# Designing a minibinder against a truncated hemoglobin

The target is a group 1 truncated hemoglobin from Pseudorhodoplanes: MRRSLYDSIGGFGTISKIVLSFYGKVLESEDAAPYFADVDMQQLIDHQTKFICSLLGGPASFTDDQIRLAHRSINVTDDAFNHIAALFVEALNDAKLPAADIDAIAKAFEAKRPLIVPR

The starting design is a 65-residue minibinder: SIEKDLFLYLLKQFKEDFGVDEELYQEMKKMLLKAKTEEDYDEFIKLFNKEYDRQAEMNPDFKFN

A model of the two together, with the target as the first chain:
Amino acid sequence: MRRSLYDSIGGFGTISKIVLSFYGKVLESEDAAPYFADVDMQQLIDHQTKFICSLLGGPASFTDDQIRLAHRSINVTDDAFNHIAALFVEALNDAKLPAADIDAIAKAFEAKRPLIVPR
Amino acid sequence: SIEKDLFLYLLKQFKEDFGVDEELYQEMKKMLLKAKTEEDYDEFIKLFNKEYDRQAEMNPDFKFN
Repeated sequence: MRRSLYDSIGGFGTISKIVLSFYGKVLESEDAAPYFADVDMQQLIDHQTKFICSLLGGPASFTDDQIRLAHRSINVTDDAFNHIAALFVEALNDAKLPAADIDAIAKAFEAKRPLIVPR
Repeated sequence: SIEKDLFLYLLKQFKEDFGVDEELYQEMKKMLLKAKTEEDYDEFIKLFNKEYDRQAEMNPDFKFN
């Protein structure tokens, strides 16, 4: 039986370290940082870790409507989404995840583009 | 440290989200407060992963806010 990506990576605590690394890269990026300017870092990492866990087949989930609502007022562009996704891949590489796992995670993240980028 | 403060926050959220037993929460918190080396943090993270998954299995319909 195939383990979920969530299980394969190691679980919630492990994913939160990756998300911390990712958020560090985001805050250093002039193009990405403004999207996160008004949020508490710890609260953001908690929410982002839960989102990523859910995305990877871990416990609990967000509905599509919850994801849309969370991004409704942020006005994320396709270019910003692409850049943020690239920073996430960098954090996954820094964590030494196998290339196949990174590819699968990136595809799962990409699938959420229609909920995050307004049309 | 930034990492220790983050994990203290996440542990508190975990307790609040799942209603985790106060004794277990305090034991995990004590381990985290005593952590000094990367190996100490790895030990905490391994326990946190295990307990998170256990709580999620006990609460299969749990929804995040």

The site on the target includes a glycine-rich turn leading into a helix (G10 to T14), the nonpolar L20 and I45, the charged K17, D46 and K50, and a loop from P59 to F62. The binder faces it with helix 1, helix 3 and a C-terminal loop.

Every structure and binding outcome here is a computed prediction, with no experiment behind it. Each variant makes changes to the baseline, the best design so far, and is compared with it.

## 1. D5F+Y52K

Problem: Should D5F+Y52K go into affinity maturation?

Solution: No; predicted binding falls sharply. In the baseline, binder D5 in helix 1 hydrogen-bonds to the backbone of target Q42, and binder Y52 in helix 3 rests on target F12 and P59. Lysine is probably a poor partner for those rings, but the variant cannot be placed reliably, so its contacts are unknown.

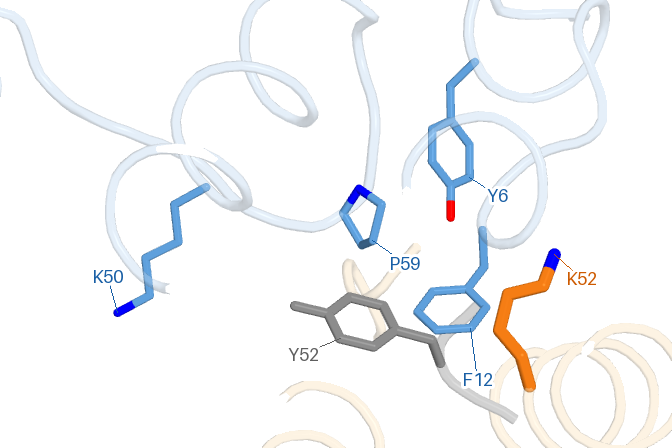
Y52K is shown by target Y6, F12, K50 and P59, with the old side chain gray, the new one orange and target residues blue. Here and below, any dashes link polar atoms that lie close in one sampled model; the text goes by what most predictions agree on, which may be fewer bonds.

## 2. N59H+F64Y

Problem: Where does N59H+F64Y stand relative to the baseline?

Solution: Ahead in predicted binding, and it becomes the baseline. Both changes lie in the binder's terminal loop. Position 59 makes no lasting contact either way, while Y64 lies against target K50, A60 and F62 just as phenylalanine does. Tyrosine adds a hydroxyl, but the contacts do not explain the gain or show which change supplies it.

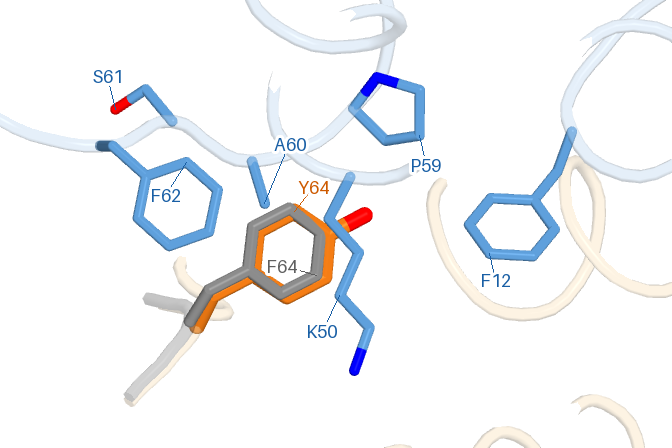
F64Y is shown with target K50 and P59 to F62.

## 3. D17S+D42E

Problem: Up, down or flat: how does D17S+D42E affect binding?

Solution: Far down, in the prediction. Binder D17 in helix 1 forms a salt bridge with target K50, which the neutral serine only grazes. Binder D42 in helix 3 pairs with target K17, and the longer glutamate loses that contact despite keeping the charge. Either loss could be responsible.

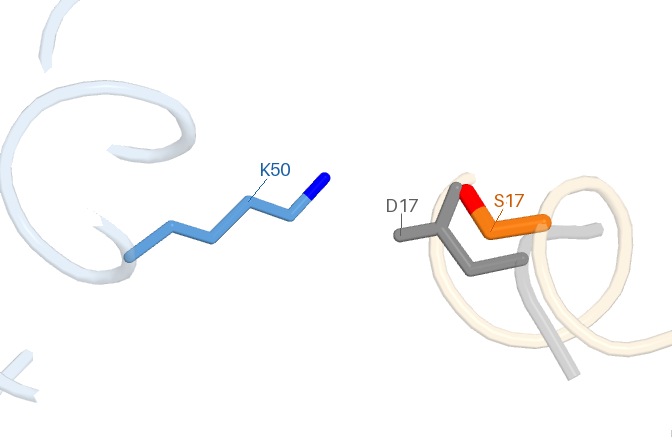
D17S is shown beside target K50.

## 4. E3L+D5S

Problem: Does E3L+D5S belong in the next round?

Solution: No; it is predicted to weaken binding. Early in helix 1, binder E3 leans on target L20, whereas leucine only brushes target K17 and L20. Serine preserves the hydrogen bond to the backbone of target Q42. Looser packing may matter, as may removing acids near a target lysine.

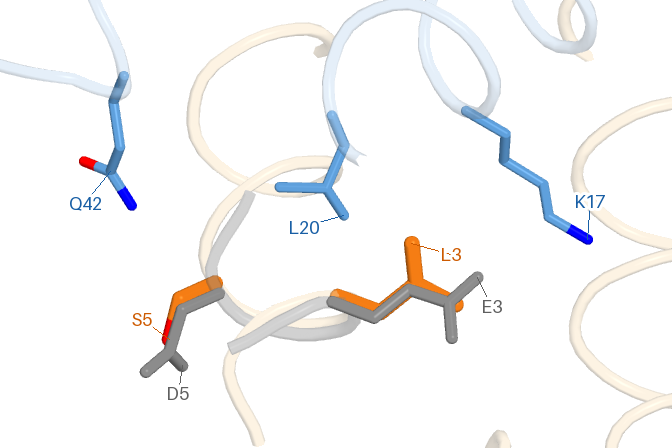
E3L+D5S is shown with target K17, L20 and Q42.

## 5. F48D+Y52K

Problem: How does F48D+Y52K compare with the baseline?

Solution: It is predicted to be far behind. Binder F48 in helix 3 covers target F12 and G13, which aspartate hardly reaches. Binder K52 still meets target F12 but gives up target P59. Replacing aromatic rings with charges probably leaves this nonpolar patch poorly covered.

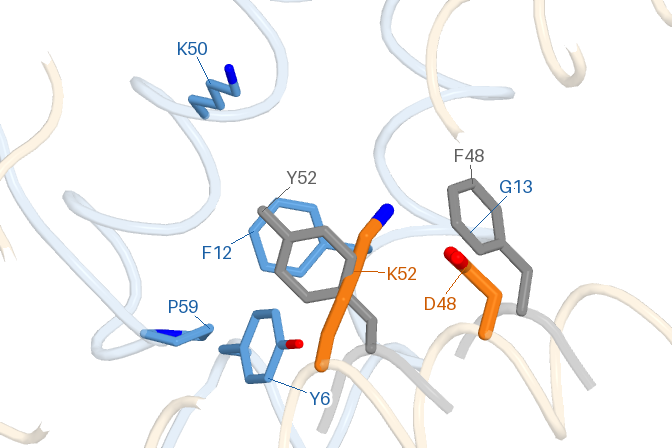
F48D+Y52K is shown with target F12, G13 and P59.

## 6. D5N+Q13D

Problem: Does D5N+Q13D send binding up, down or nowhere?

Solution: Steeply down, by prediction. Binder N5 retains the hydrogen bond to the backbone of target Q42. In helix 1, binder Q13 sits against target D46; aspartate there gains a salt bridge with target K50 but puts negative charge beside target D46. Repulsion may outweigh the new bridge, although D5N could also contribute.

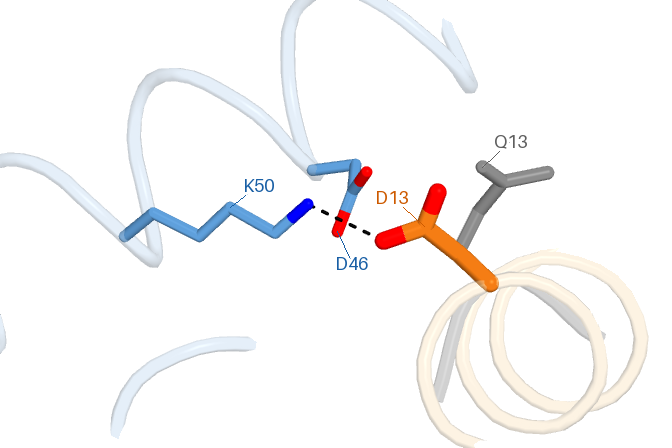
Q13D is shown with target D46 and K50.

## 7. L10V+N65H

Problem: Should we carry L10V+N65H forward?

Solution: No; the predicted loss is large. Binder L10 in helix 1 presses against target D46, while the shorter valine meets target F12 instead, and packing is lost at binder L6, I45 and F48. The terminal residue loses only a faint touch on target F62 and Q66, making L10V the likelier cause.

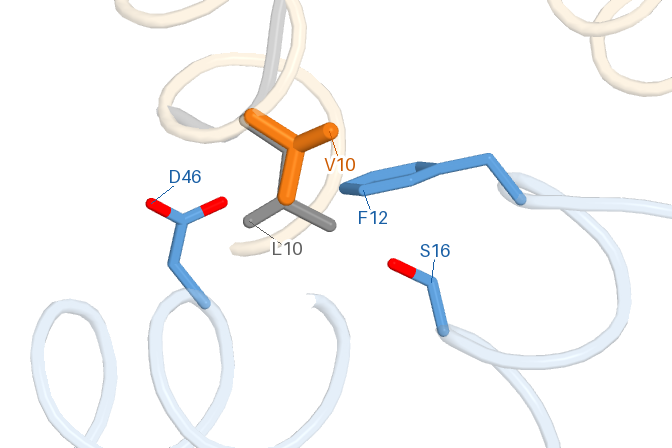
L10V is shown with target F12, S16 and D46.

## 8. E3D+L6K

Problem: Where would you place E3D+L6K against the baseline?

Solution: Far behind in computed binding. The shorter binder D3 scarcely reaches target L20. Binder L6 in helix 1 nestles against target L20, Q42 and I45; lysine keeps target L20 but trades the others for target M41. A charge probably sits badly on this largely nonpolar surface, though the changes are not separated.

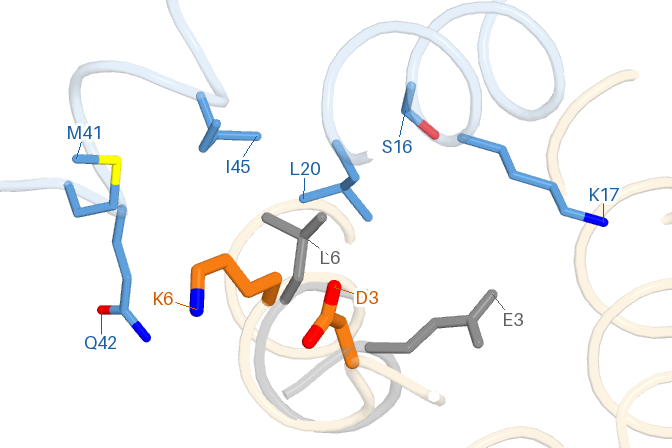
E3D+L6K is shown with target L20, M41, Q42 and I45.

## 9. Y9H+Y64W

Problem: Up, down or flat for Y9H+Y64W?

Solution: Far down in the prediction, with no dependable binding arrangement. In the baseline, binder Y9 in helix 1 lies across target Q42 and Q43, and binder Y64 meets target K50, A60 and F62. Histidine may be too small or tryptophan too bulky; we cannot tell which.

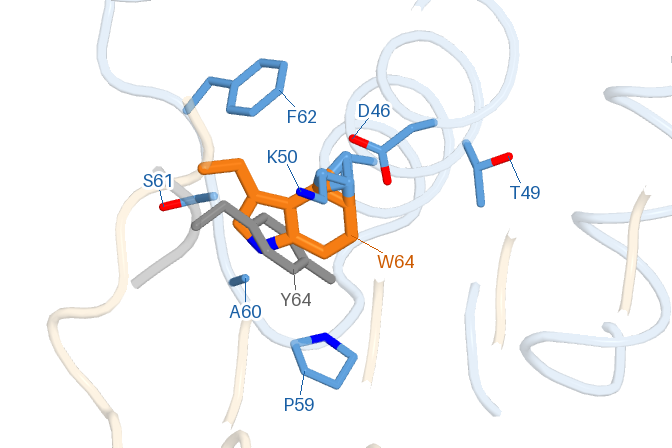
Y64W is shown with target K50, A60 and F62.

## 10. N49D

Problem: Should N49D go into affinity maturation?

Solution: Yes; it is predicted to improve binding and joins the baseline. Binder N49 in helix 3 hydrogen-bonds to the backbone of target G10 and F12 to T14, and to the target T14 side chain. Aspartate keeps these bonds except the one to target G10, and adds packing on target G13.

Target F12 to T14 begin a helix, where backbone NH groups lack their usual partners and carry partial positive charge. A carboxylate probably caps them better than a neutral amide does. This change comes alone, so it earns the credit.

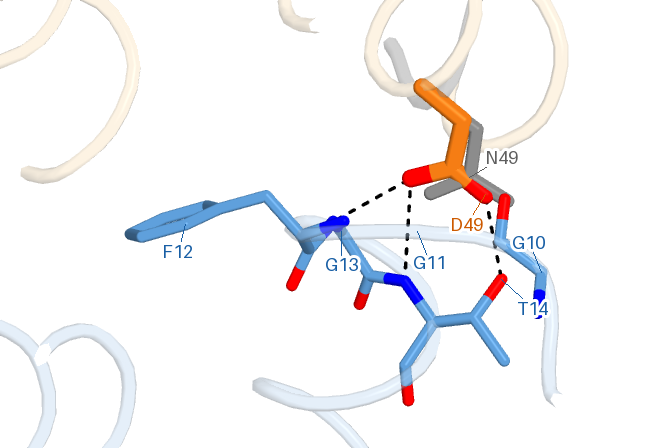
N49D is shown with target G10 to T14.

## 11. Q13K+N65S

Problem: Where does Q13K+N65S stand relative to the baseline?

Solution: About level in predicted binding, so the baseline stays. Binder K13 rests against target D46 as glutamine does, without forming a salt bridge. Binder S65 loses a marginal touch on target F62 and Q66. Opposite charges near each other do not guarantee a gain.

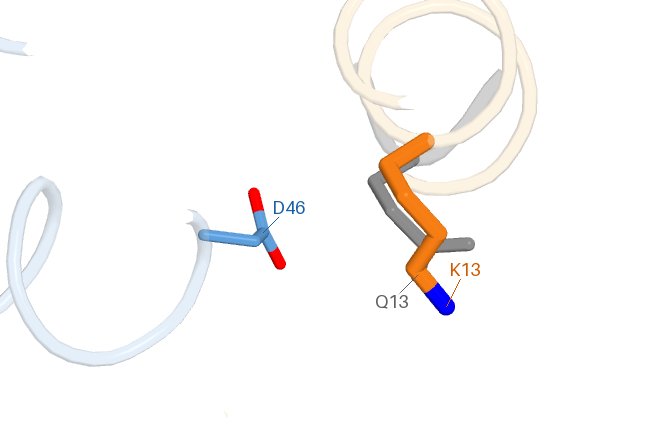
Q13K is shown beside target D46.

## 12. I2V+F62Y

Problem: Does I2V+F62Y move binding up, down or not at all?

Solution: The prediction is essentially flat, and neither change is kept. At the tip of helix 1, binder I2 skims target L20, and valine skims target L20 and M41. In the binder's loop, either ring at 62 lies on target A60. Such similar contacts fit the similar outcome.

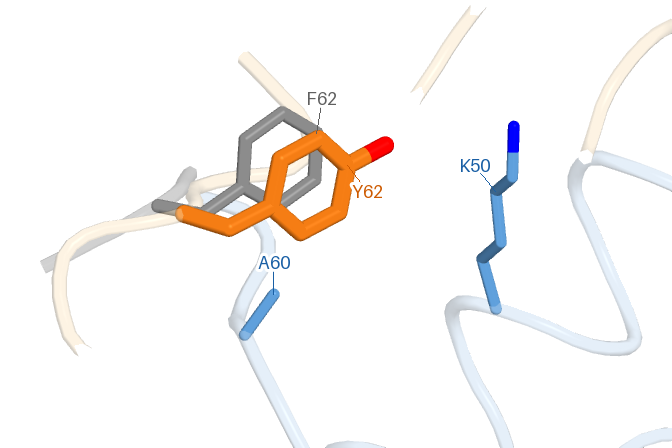
F62Y is shown with target K50 and A60.

## 13. L6K+N65S

Problem: Does L6K+N65S belong in the next round?

Solution: No; binding is expected to weaken. Binder K6 touches target L20 and I45 as leucine does, and position 65 stays peripheral. Since N65S appears harmless in variant 11, suspicion falls on the lysine, whose charge may be costly to shield from water here.

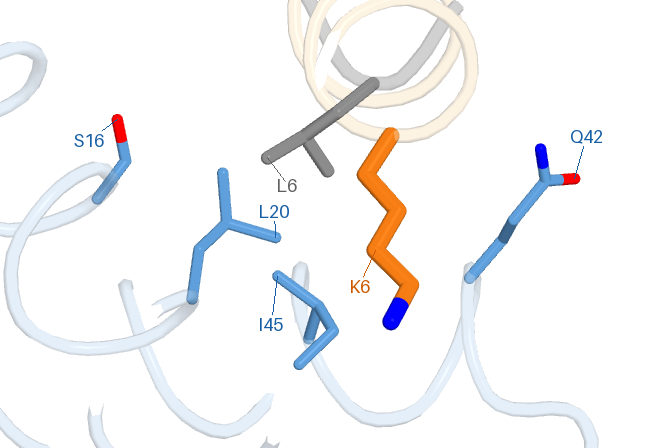
L6K is shown with target L20, Q42 and I45.

## 14. D42Y+Y52I

Problem: How does D42Y+Y52I compare with the baseline?

Solution: Far behind in predicted binding, and its placement on the target is unreliable. The changes remove the acid that pairs with target K17 and the ring that covers target F12 and P59. Either could account for the drop.

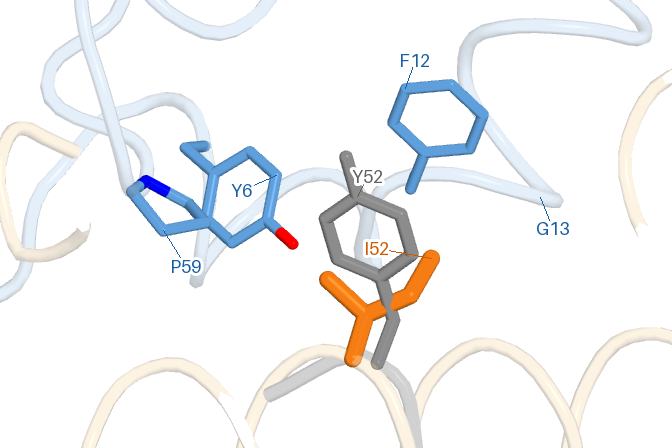
Y52I, laid onto the baseline's pose, is shown with target F12, G13 and P59.

## 15. L6V+F62Y

Problem: Up, down or flat for L6V+F62Y?

Solution: Up, by prediction, and both changes enter the baseline. Binder V6 keeps target I45 but releases target L20, while binder Y62 stays on target A60. Binder D5 loses its hydrogen bond, but binder E3, F7 and L10 now pack against target L20, K17 and I45, respectively.

A smaller, still nonpolar side chain may let helix 1 settle better. Variant 12 shows no gain with F62Y, which points toward L6V without isolating it.

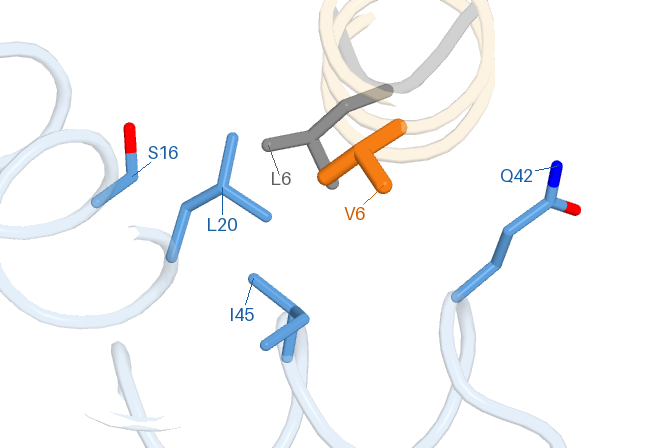
L6V is shown with target L20, Q42 and I45.

## 16. E51H+K63V

Problem: Should we carry E51H+K63V forward?

Solution: No; predicted binding declines. Binder position 51 in helix 3 has no stable target contact either way, and V63 in the loop gains only a glancing one with target A60. Binder L10, D49 and D53 lose some packing, so the effect may be indirect.

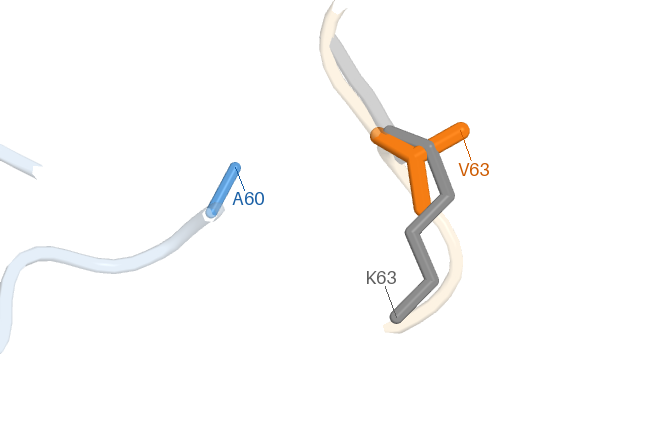
K63V is shown beside target A60.

## 17. Y52L

Problem: Where would you place Y52L against the baseline?

Solution: Far behind in the prediction, with no trustworthy bound structure. This lone change shows that the design depends on binder Y52. Leucine is nonpolar, but probably cannot span target F12 and P59 as a broad, flat ring does. That reading also fits the variants with lysine and isoleucine here.

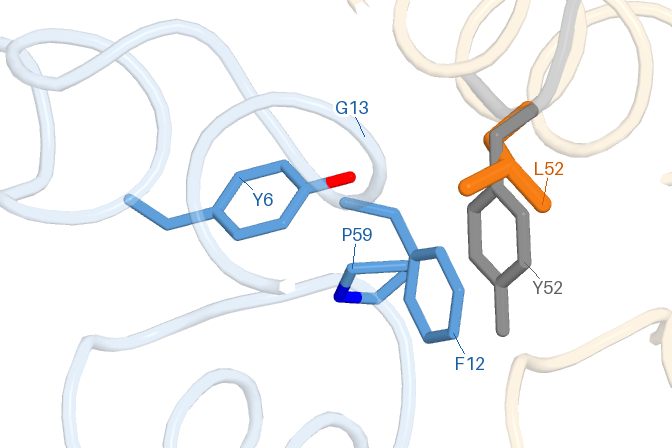
Y52L, laid onto the baseline's pose, is shown with target F12, G13 and P59.

## 18. Y64F+N65Y

Problem: Is binding up, down or flat with Y64F+N65Y?

Solution: Down, as computed. Binder F64 keeps the packing on target K50 and A60 to F62, but lacks tyrosine's hydrogen bond to the backbone of target Q66. Binder Y65 only grazes target Q66. The missing hydroxyl is a plausible cause, consistent with variant 2, though position 64 never changes alone.

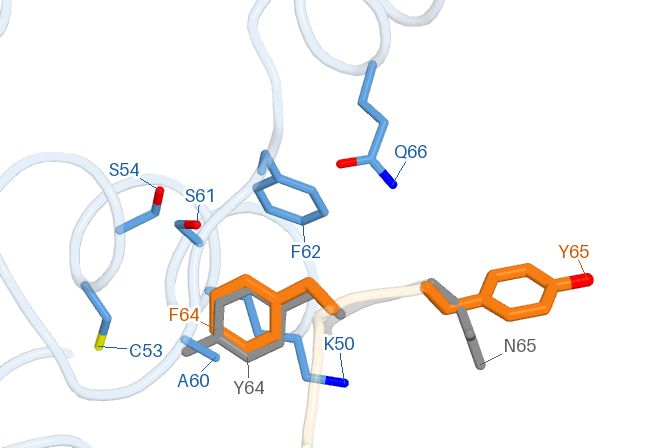
Y64F+N65Y is shown with target K50, A60 to F62 and Q66.

## What this target wants

The best design is variant 15, which carries L6V+N49D+N59H+F62Y+F64Y: SIEKDVFLYLLKQFKEDFGVDEELYQEMKKMLLKAKTEEDYDEFIKLFDKEYDRQAEMHPDYKYN

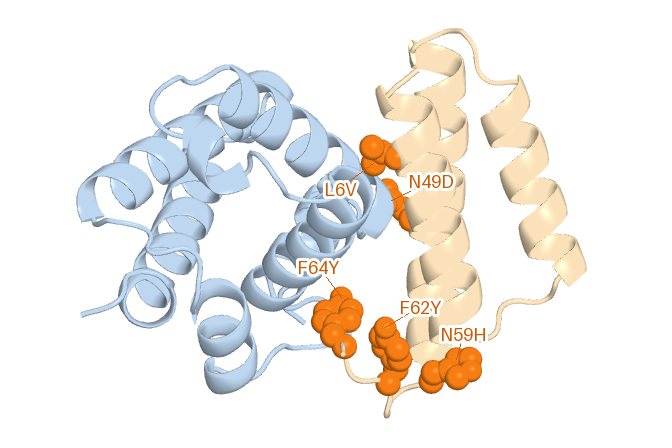
The final complex shows the target in pale blue, the binder in pale orange and the changed side chains as orange spheres.

Its modelled interface is confident, and its predicted binding is far better than the starting design's.

The clearest preferences in these predictions lie in binder helix 3: aspartate at 49 to cap the target helix beginning at F12, and tyrosine at 52 to cover target F12 and P59.

With less certainty, because the changes come in pairs, the predictions favor a small nonpolar residue at binder 6 and leucine at 10 against target I45, and aromatic rings at binder 9 and 48. They also favor aspartates at binder 17 and 42 for target K50 and K17, and tyrosine at binder 64 to pack along the target loop and reach the backbone of target Q66.

They argue against putting charges on the nonpolar patches (binder 6, 48 and 52), placing an acid at binder 13 beside target D46, and trading the ring at binder 52 for an aliphatic side chain.